# Design review: a minibinder for a calcineurin-like phosphoesterase

This site posed the problem of covering greasy side chains and exposed backbone while accommodating charges at its rim. The target was a calcineurin-like phosphoesterase domain-containing protein from Paenibacillus baekrokdamisoli, and the 91-residue minibinder met it with helices and strands. All structures and binding outcomes here were computed, not measured.

Target sequence: MHSSGGLFHVPLCIIIGFPFFHEDSHHIYVHAGLNPQYENWKEQTKHEFMYIKEPFLNHPTTVDKIVVFGHTKAMDIHGKADVWFGGDKIGIDGGCAYGLQLNCLEIRGKNDYAVYSVNCSHHEQPSEADGIVLKKR

Starting binder: MSEDERRRERSEAIQRRLKLLLELIRSPKDMAAPGSDRKGKRPAPSFIFVVVTEDEDYDDGKGRGKGEREFVVAVAGLDEEILLEALRRAQ

Folding the sequences together gives this model.
């Protein structure tokens, strides 16, 4: 335990997106969200785990844990790229692929959070399906 | 040092690590295995991942006891193996 900066000292097996979710005592981590129409949310399809927006975004969750999600950028939810705290869900996607920001949520305990961000407005903004990089010149 | 100064130093340290991670993610050829190619079958563009680090800062959390912290970052458009390698190098 002599690390001076262990932010990314990581047990690798927890971070990999298979089986498309991760769970701790108080949170469920998914790429896009949880479909509240399932009685057992683990039975939703891979497509839902990766791409759902509604009815996840516009309905209360039906799980006892806070759902931490990405895919839908926070700018589309509350008008700014900062982490969105919705009460039952936390939207951490800062829209870095759109040149906004890369968000990091530090979880210190139940309902004890800190947020950090870095600017992604370098010179790459893949704004279309063809992946065009936008430049100032 | 005051609480405000300690909070600022932590934020700056985390931001430096996030910038390094961002730079590594944006330069995938420096991270790719020799002879690798992107087969165009990448499944999902972004991952949500949990980063657990051992941090011995007792001042922040009394409920943690062990100084463990969870950091969650959403990264779009990356192959899973490239992301894992970037995380390894950024620590």
């Amino acid at each position: 335990m002599h690390s001076s900066g262990g932010l990314f000292h990581v047990p690798l097996c927890i971070i990999i997106g298979f089986p498309f979710f991760h769970e701790d005592s108080h949170h469920i981590y998914v790429h896009a969200g949880l479909n509240p129409q399932y009685e057992n949310w683990k039975e939703q399809t891979k497509h839902e785990f990766m791409y759902i927006k509604e009815p996840f975004l516009n309905h209360p969750t039906t799980v006892d844990k806070i759902v931490v999600f990405g895919h839908t950028k926070a700018m589309d939810i509350h008008g700014k790229a900062d982490v969105w705290f919705g009460g039952d869900k936390i939207g951490i996607d800062g829209g870095c692929a759109y040149g906004l920001q890369l968000n990091c949520l530090e979880i210190r305990g139940k309902n004890d959070y800190a947020v950090y961000s870095v600017n992604c407005s370098h010179h790459e903004q893949p704004s279309e399906a063809d992946g065009i990089v936008l430049k100032k010149r | 040092m005051s609480e405000d100064e300690r909070r600022r130093e932590r934020s700056e340290a985390i931001q430096r690590r996030l910038k390094l991670l961002l730079e590594l993610i944006r330069s995938p050829k420096d991270m790719a295995a020799p002879g690798s190619d992107r087969k165009g079958k990448r499944p999902a563009p972004s991952f949500i991942f949990v980063v657990v680090t051992e941090d011995e800062d007792y001042d922040d959390g009394k409920g943690r006891g062990k100084g463990e912290r969870e950091f969650v970052v959403a990264v779009a458009g990356l192959d899973e193996e490239i992301l894992l390698e970037a995380l390894r190098r950024a620590q």

Each variant was compared with its parent, the best design up to that point. Mutated residues belong to the binder, and the residues they contact belong to the target.

## 1. E70T

Glu70, on the second strand, hydrogen-bonded to Tyr29, paired backbones with Ile107 and lay near the acidic Asp24.

For the E70T variant, predicted binding improved, and it became the parent. Threonine kept the pairing and packed against Tyr29. Relieving repulsion from Asp24 probably outweighed the lost hydrogen bond.

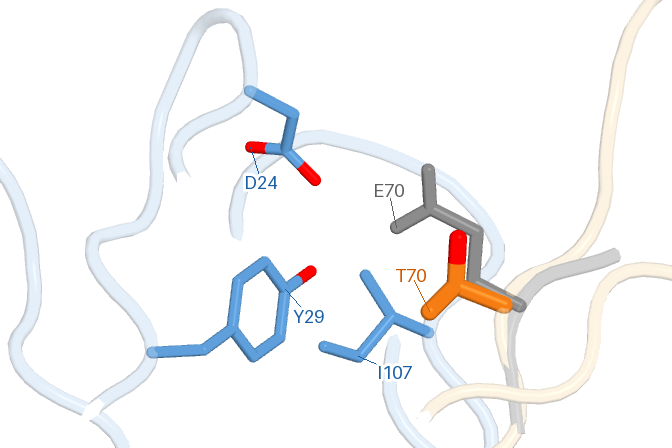
E70T beside Asp24, Tyr29 and Ile107, with the old side chain gray, the new one orange and target residues blue. Only one of the repeated predictions is pictured each time, with dashes for its possible hydrogen bonds; the text goes by what most predictions agree on, which may be fewer bonds.

## 2. F49M, E54V, A90V

On the first strand, Phe49 touched Ile15 and Glu54 touched Phe8. Ala90, in the second helix, had no stable partner.

This variant was a stronger predicted binder and replaced the parent. Met49 packed among Phe18, Tyr29, Phe69 and Ile92 and paired backbones with Gly17. Val54 met Pro11, Val90 remained free, and binder Thr53 gained backbone bonds to Leu12 and Cys13. Flexible methionine plausibly suited the hydrophobic pocket better than a rigid ring, though its contribution was not isolated.

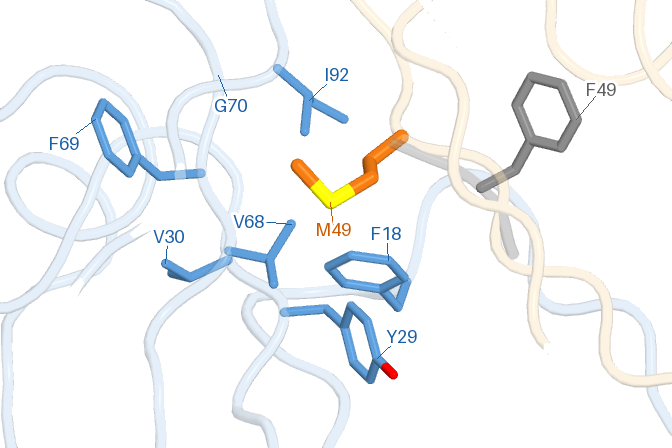
F49M among target Phe18, Tyr29, Phe69 and Ile92.

## 3. F47L, F71I, V75M, L87F

Phe47 lay against His31, Gly70 and His71, and Phe71 against Phe8, Cys104 and Glu106. Val75 grazed Leu102, while Leu87 touched Ile16.

Here the mutations lowered predicted binding and were dropped. Leu47 moved to Ile16, Ile71 retained only Glu106, Met75 packed against Leu102, and Phe87 merely brushed Leu12. Losing the broad aromatic faces at 47 and 71 may have been the cost.

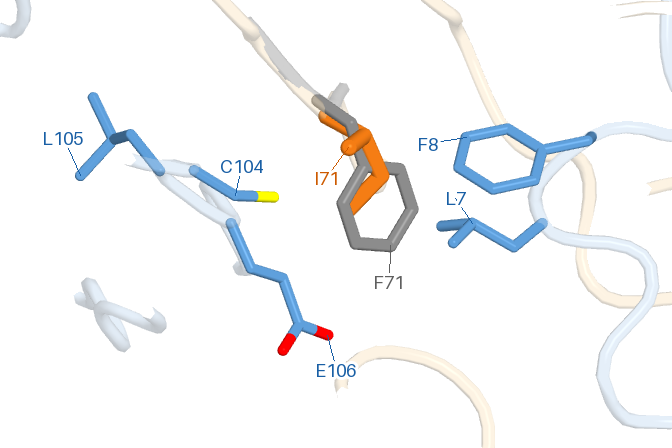
F71I near target Phe8, Cys104 and Glu106.

## 4. R10M, R17T, R26Y, V51T

In the first helix, Arg10 formed a salt bridge with Glu106, Arg17 touched Gly6 and Phe8, and Arg26 engaged Cys120 and His122. Val51 paired backbones with Ile15 and packed against Tyr29.

With these mutations, modelled affinity fell sharply, and the parent stayed. The binder shifted: Met10 could not form the salt bridge, Thr17 lost contact, Tyr26 met Cys96, and Thr51 paired with Cys13 instead. Weaker helix anchoring and altered strand pairing were both plausible causes.

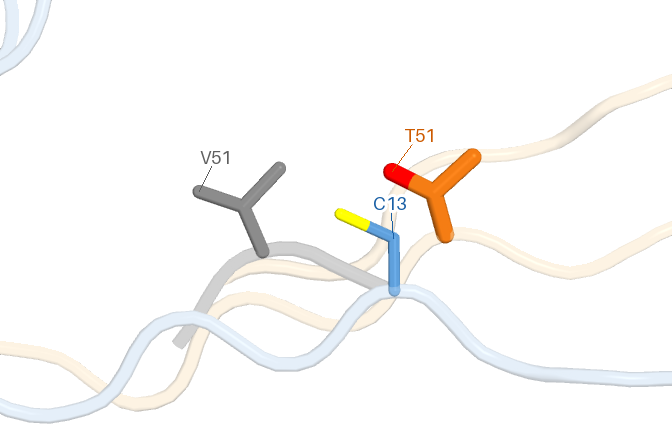
V51T near target Cys13, with the old binder laid onto the new pose.

## 5. R69K

Arg69, on the second strand, formed a salt bridge with Glu106 and rested against the like-charged Arg108.

For R69K, predicted binding deteriorated, so arginine was retained. Lysine stayed beside Arg108 but lost the bridge, and the first strand's backbone pairing changed. Arginine's longer reach probably secured an attraction that offset the neighboring repulsion.

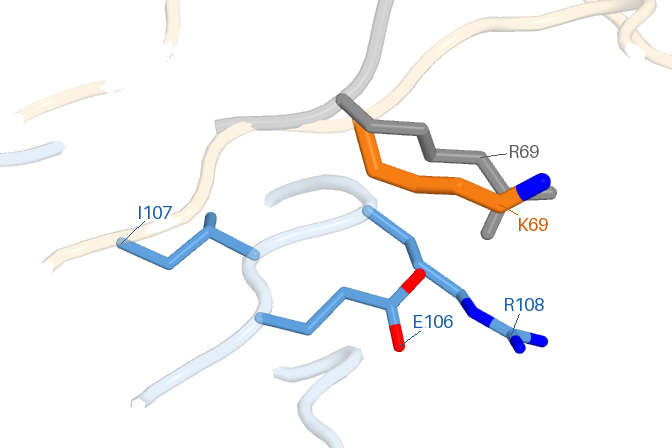
R69K beside target Glu106 and Arg108.

## 6. S11A, R26Q, I48F, V52I

Ser11 touched Tyr116, and Arg26 hydrogen-bonded to the Cys120 backbone and touched His122. Ile48 and Val52 packed against Ile16 and Ile14, respectively.

Set against the parent, this variant was a stronger predicted binder, and all four mutations were carried forward. Phe48 lay on Gly17, while Ala11, Gln26 and Ile52 made only glancing contacts. Elsewhere, binder Leu18 gained Ser117, Leu22 gained Val118 and Met49 gained Val30. The benefit may have come indirectly, through better seating of these hydrophobic residues.

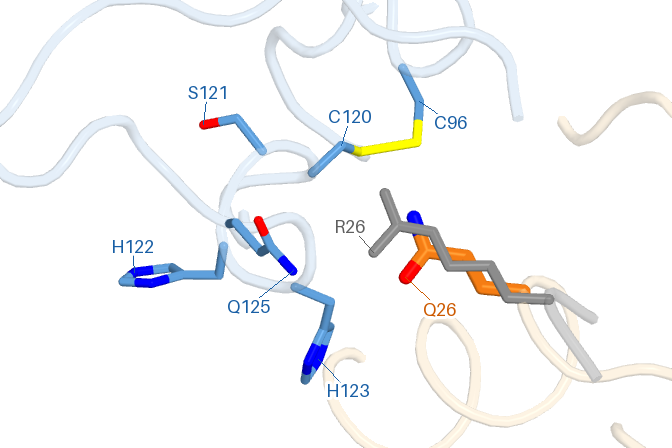
R26Q near target Cys120, Ser121 and His122.

## 7. I14L, L18I, F71T, Q91I

Ile14 touched Tyr116, and Leu18 nestled among Leu102, Cys104, Tyr116, Ser117 and Val118. Phe71 covered Cys104 and Glu106, while Gln91 grazed Leu7, Pro11 and Ile14.

Here predicted binding dropped steeply, and the variant was discarded. In a shifted pose, Leu14 left Tyr116, Ile18 kept only Cys104 and Tyr116, Thr71 moved to Cys13, and Ile91 met Leu12. Even swaps between leucine and isoleucine may have spoiled the helix's fit, although losing Phe71 could also explain the drop.

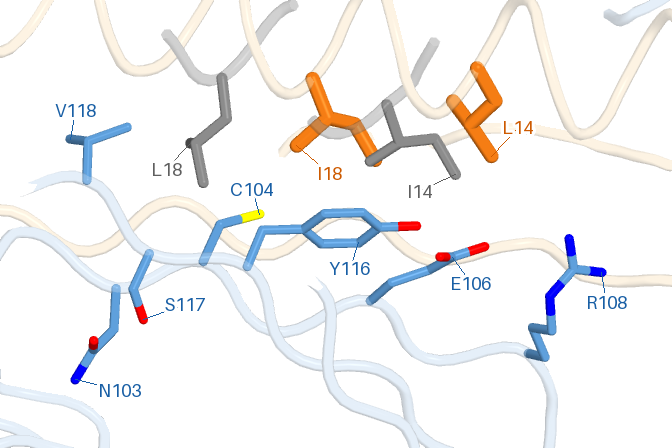
L18I and I14L near target Cys104, Tyr116 and Val118.

## 8. K66R, V73L, A74E

Lys66 sat in a loop without stable contacts. Val73 touched Leu102 and Cys104, and Ala74 touched Ile92.

With these mutations, modelled affinity was essentially preserved, and the parent stood. Arg66 remained free, Leu73 kept Cys104, and Glu74 hydrogen-bonded to His31 but approached Asp93. The new bond may have been offset by repulsion and lost packing.

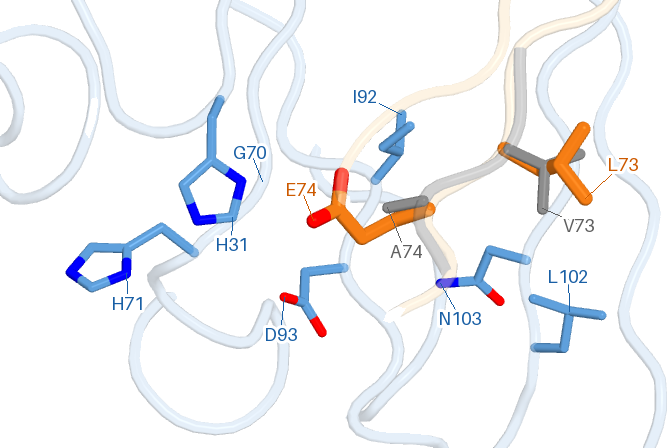
A74E and V73L near target His31, Ile92, Asp93 and Leu102.

## 9. L22E, T70W, L83I, V90R

Leu22 packed against Leu102, Val118 and Cys120. Thr70 paired backbones with Ile107, Leu83 touched Ile16, and Val90 had no stable partner.

Predicted binding deteriorated greatly for this variant, which was rejected. The pose shifted, with Glu22 keeping leucine's neighbors and hydrogen-bonding to the Ser121 backbone. Trp70 retained its pairing, while Ile83 and Arg90 made no lasting contact. Placing a carboxylate on a greasy patch was one likely penalty.

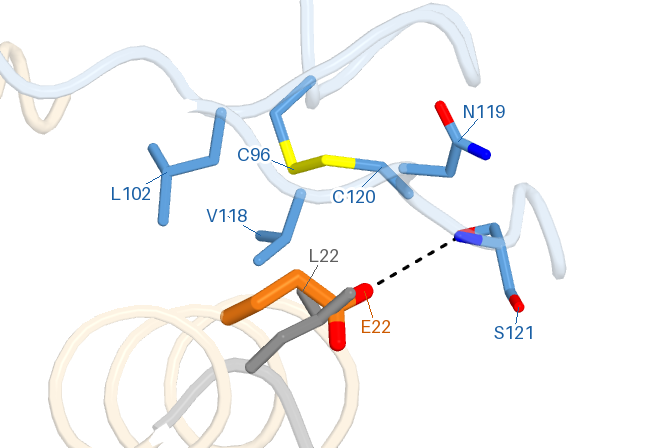
L22E among target Leu102, Val118, Cys120 and Ser121.

## 10. F47H, V51I, E56R, V72M

Phe47 touched His31, Val51 paired backbones with Ile15, and Glu56 lay near the like-charged Glu106. Val72 packed against Tyr29 and Ile92 and paired backbones with Leu105.

This variant was a weaker predicted binder than the parent and was set aside. His47 kept His31, Ile51 reached His22 but lost its pairing, Arg56 found no partner, and Met72 added Val68. The binder shifted and its Met49 lost Tyr29 and Val30, suggesting that the larger side chains crowded the pocket.

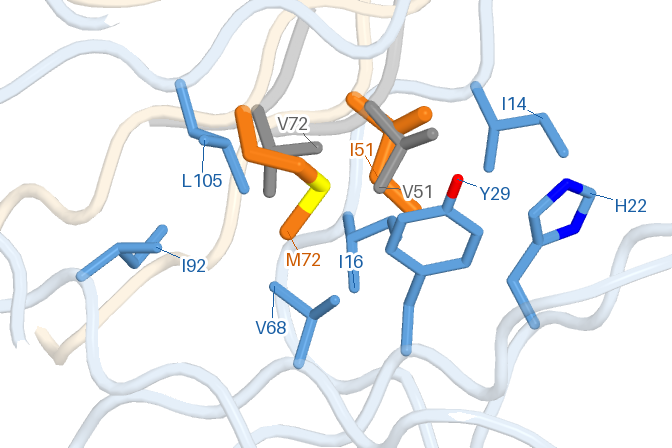
V72M and V51I near target His22, Tyr29, Val68 and Ile92.

## 11. V72S

Val72 combined packing against Tyr29 and Ile92 with backbone bonding to Leu105.

Here V72S lowered predicted binding drastically, so valine stayed. Serine held no stable contact, the pose moved, and binder Leu18 and Leu22 both lost Leu102. This isolated mutation suggested that a nonpolar, strand-favoring residue at 72 anchored the wider interface.

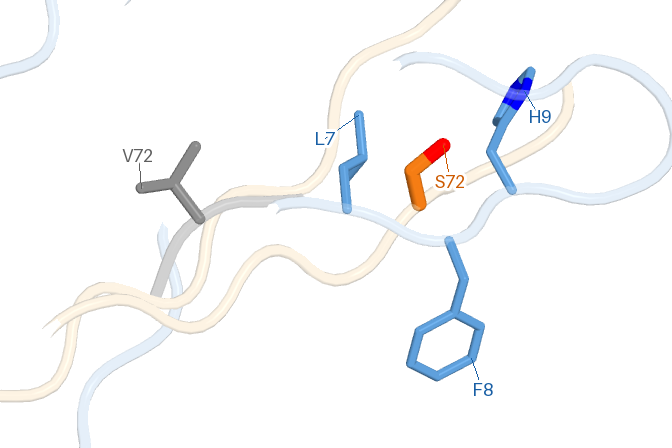
V72S near target Leu7, Phe8 and His9, with the old binder laid onto the new pose.

## 12. Q15S, F47Y, T70V, Q91F

Gln15 hydrogen-bonded to the Ser117 backbone, Phe47 touched His31, and Thr70 paired with Ile107. Gln91 made only glancing contacts.

Where these mutations were made, predicted affinity held about level, and they were not adopted. Ser15 lost the hydrogen bond, Tyr47 added one to Asp93, Val70 packed against Ile107, and Phe91 met Phe8. Gains and losses may have cancelled. Valine's apparent tolerance fitted the idea that position 70 mainly needed to shed its negative charge.

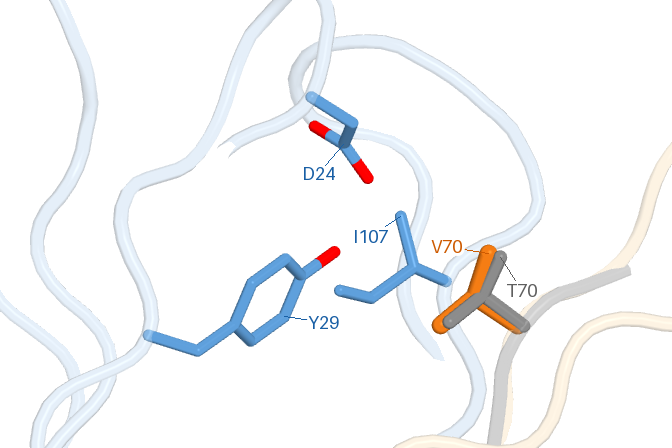
T70V beside target Asp24, Tyr29 and Ile107.

## 13. K29R

Lys29 occupied a loop with no stable target contact.

For K29R, predicted binding persisted essentially unchanged, and the parent was kept. Arginine likewise found no partner, so the interface probably never felt the swap.

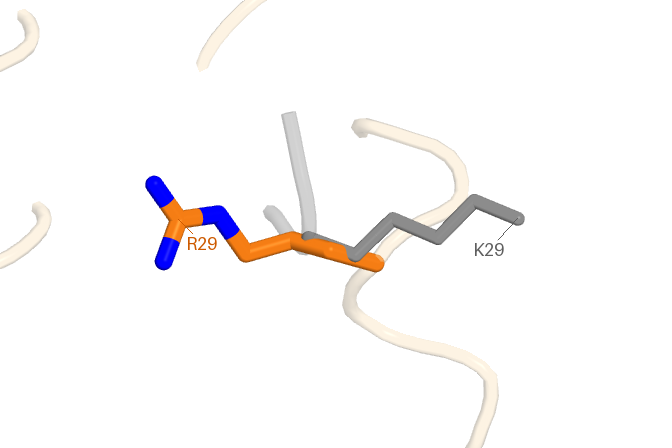
K29R, with the old binder laid onto the new pose and no target residue close enough to draw.

## 14. A11V, M49Q, V54T

Ala11 grazed Tyr116, and Val54 touched Pro11. Met49 sat among Phe18, Tyr29, Val30, Val68, Phe69 and Ile92.

This variant was a weaker predicted binder and was not kept. In a shifted pose, Val11 packed against Tyr116 and Thr54 brushed Pro11 and Leu12. Gln49 hydrogen-bonded to the Val30 and Val68 backbones but lost Phe18 and Phe69. Those bonds probably failed to repay the burial of a polar amide.

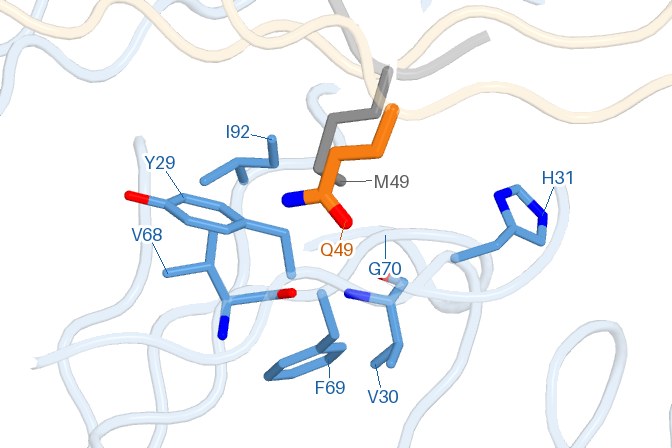
M49Q among target Tyr29, Val30, Val68, Phe69 and Ile92.

## 15. R17L, L18W, F48M, F71H

Arg17 touched Leu7, Leu18 occupied the patch around Cys104 and Tyr116, Phe48 lay on Gly17, and Phe71 covered Cys104 and Glu106.

Here predicted binding fell severely, and the parent remained. No reliable binding arrangement emerged, so new contacts could not be assigned. Tryptophan may have been too bulky at 18, but the other mutations could have contributed.

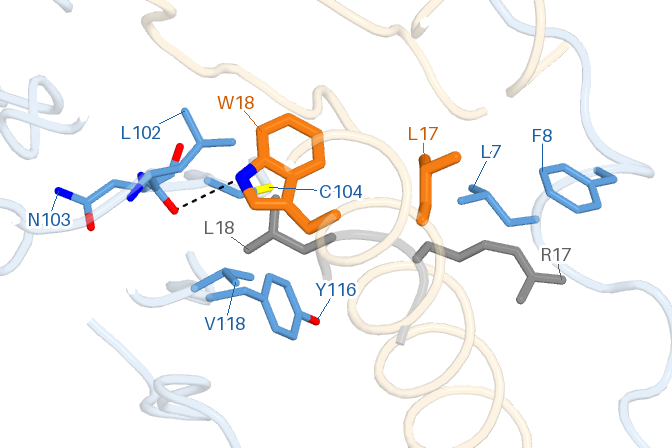
L18W and R17L near target Leu7, Cys104, Tyr116 and Val118.

## 16. Q15N, D57P, L83Y

Gln15 hydrogen-bonded to the Ser117 backbone, Asp57 lacked a stable partner in its loop, and Leu83 touched Ile16.

With these mutations, modelled affinity fell a long way, and they were dropped. Asn15 traded its bond for contact with Val118, Pro57 and Tyr83 had no stable contacts, and binder Thr53 lost its pairing with Leu12. Variant 12 had tolerated losing Gln15's bond, so the loss of Leu83 or a proline-constrained backbone may have mattered more.

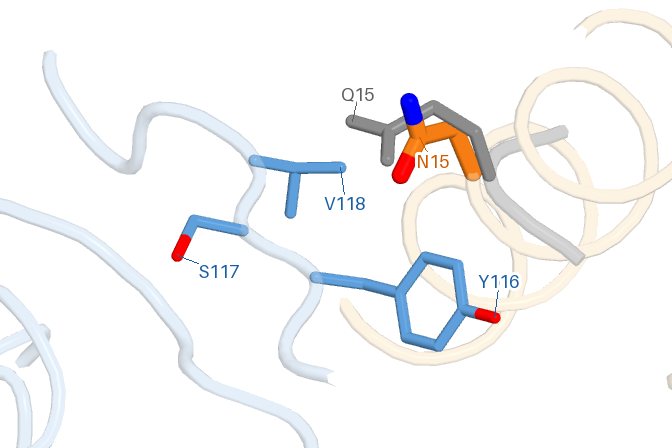
Q15N beside target Tyr116, Ser117 and Val118.

## The resulting design

Variant 6 was the overall best, with a confidently modelled interface and far better predicted binding than the start. It carried S11A, R26Q, I48F, F49M, V52I, E54V, E70T and A90V.

Final binder: MSEDERRRERAEAIQRRLKLLLELIQSPKDMAAPGSDRKGKRPAPSFFMVVITVDEDYDDGKGRGKGERTFVVAVAGLDEEILLEALRRVQ

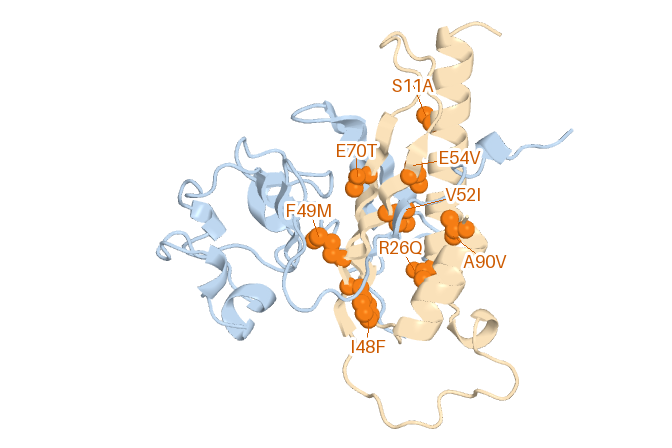
The final complex, with the target pale blue, the binder pale orange and side chains that differ from the start as orange spheres.

## What the target wants

The predictions favored backbone pairing from binder positions 51, 53, 70 and 72, supported by well-fitted hydrophobic side chains. Single mutations gave the clearest guidance: valine rather than serine at 72 against Tyr29 and Ile92, arginine rather than lysine at 69 for Glu106, and neutral threonine rather than glutamate at 70 near Asp24.

Grouped mutations pointed less certainly to methionine at 49 in the pocket around Tyr29 and Phe69, and leucines at 18 and 22 on the Leu102 and Val118 patch. They also favored phenylalanine at 71 over Cys104, phenylalanine or tyrosine at 47 against His31, and leucine at 83 against Ile16.

The predictions argued against polar residues in the hydrophobic pockets, even when they gained hydrogen bonds, and against extra bulk or altered branching where the fit was already close.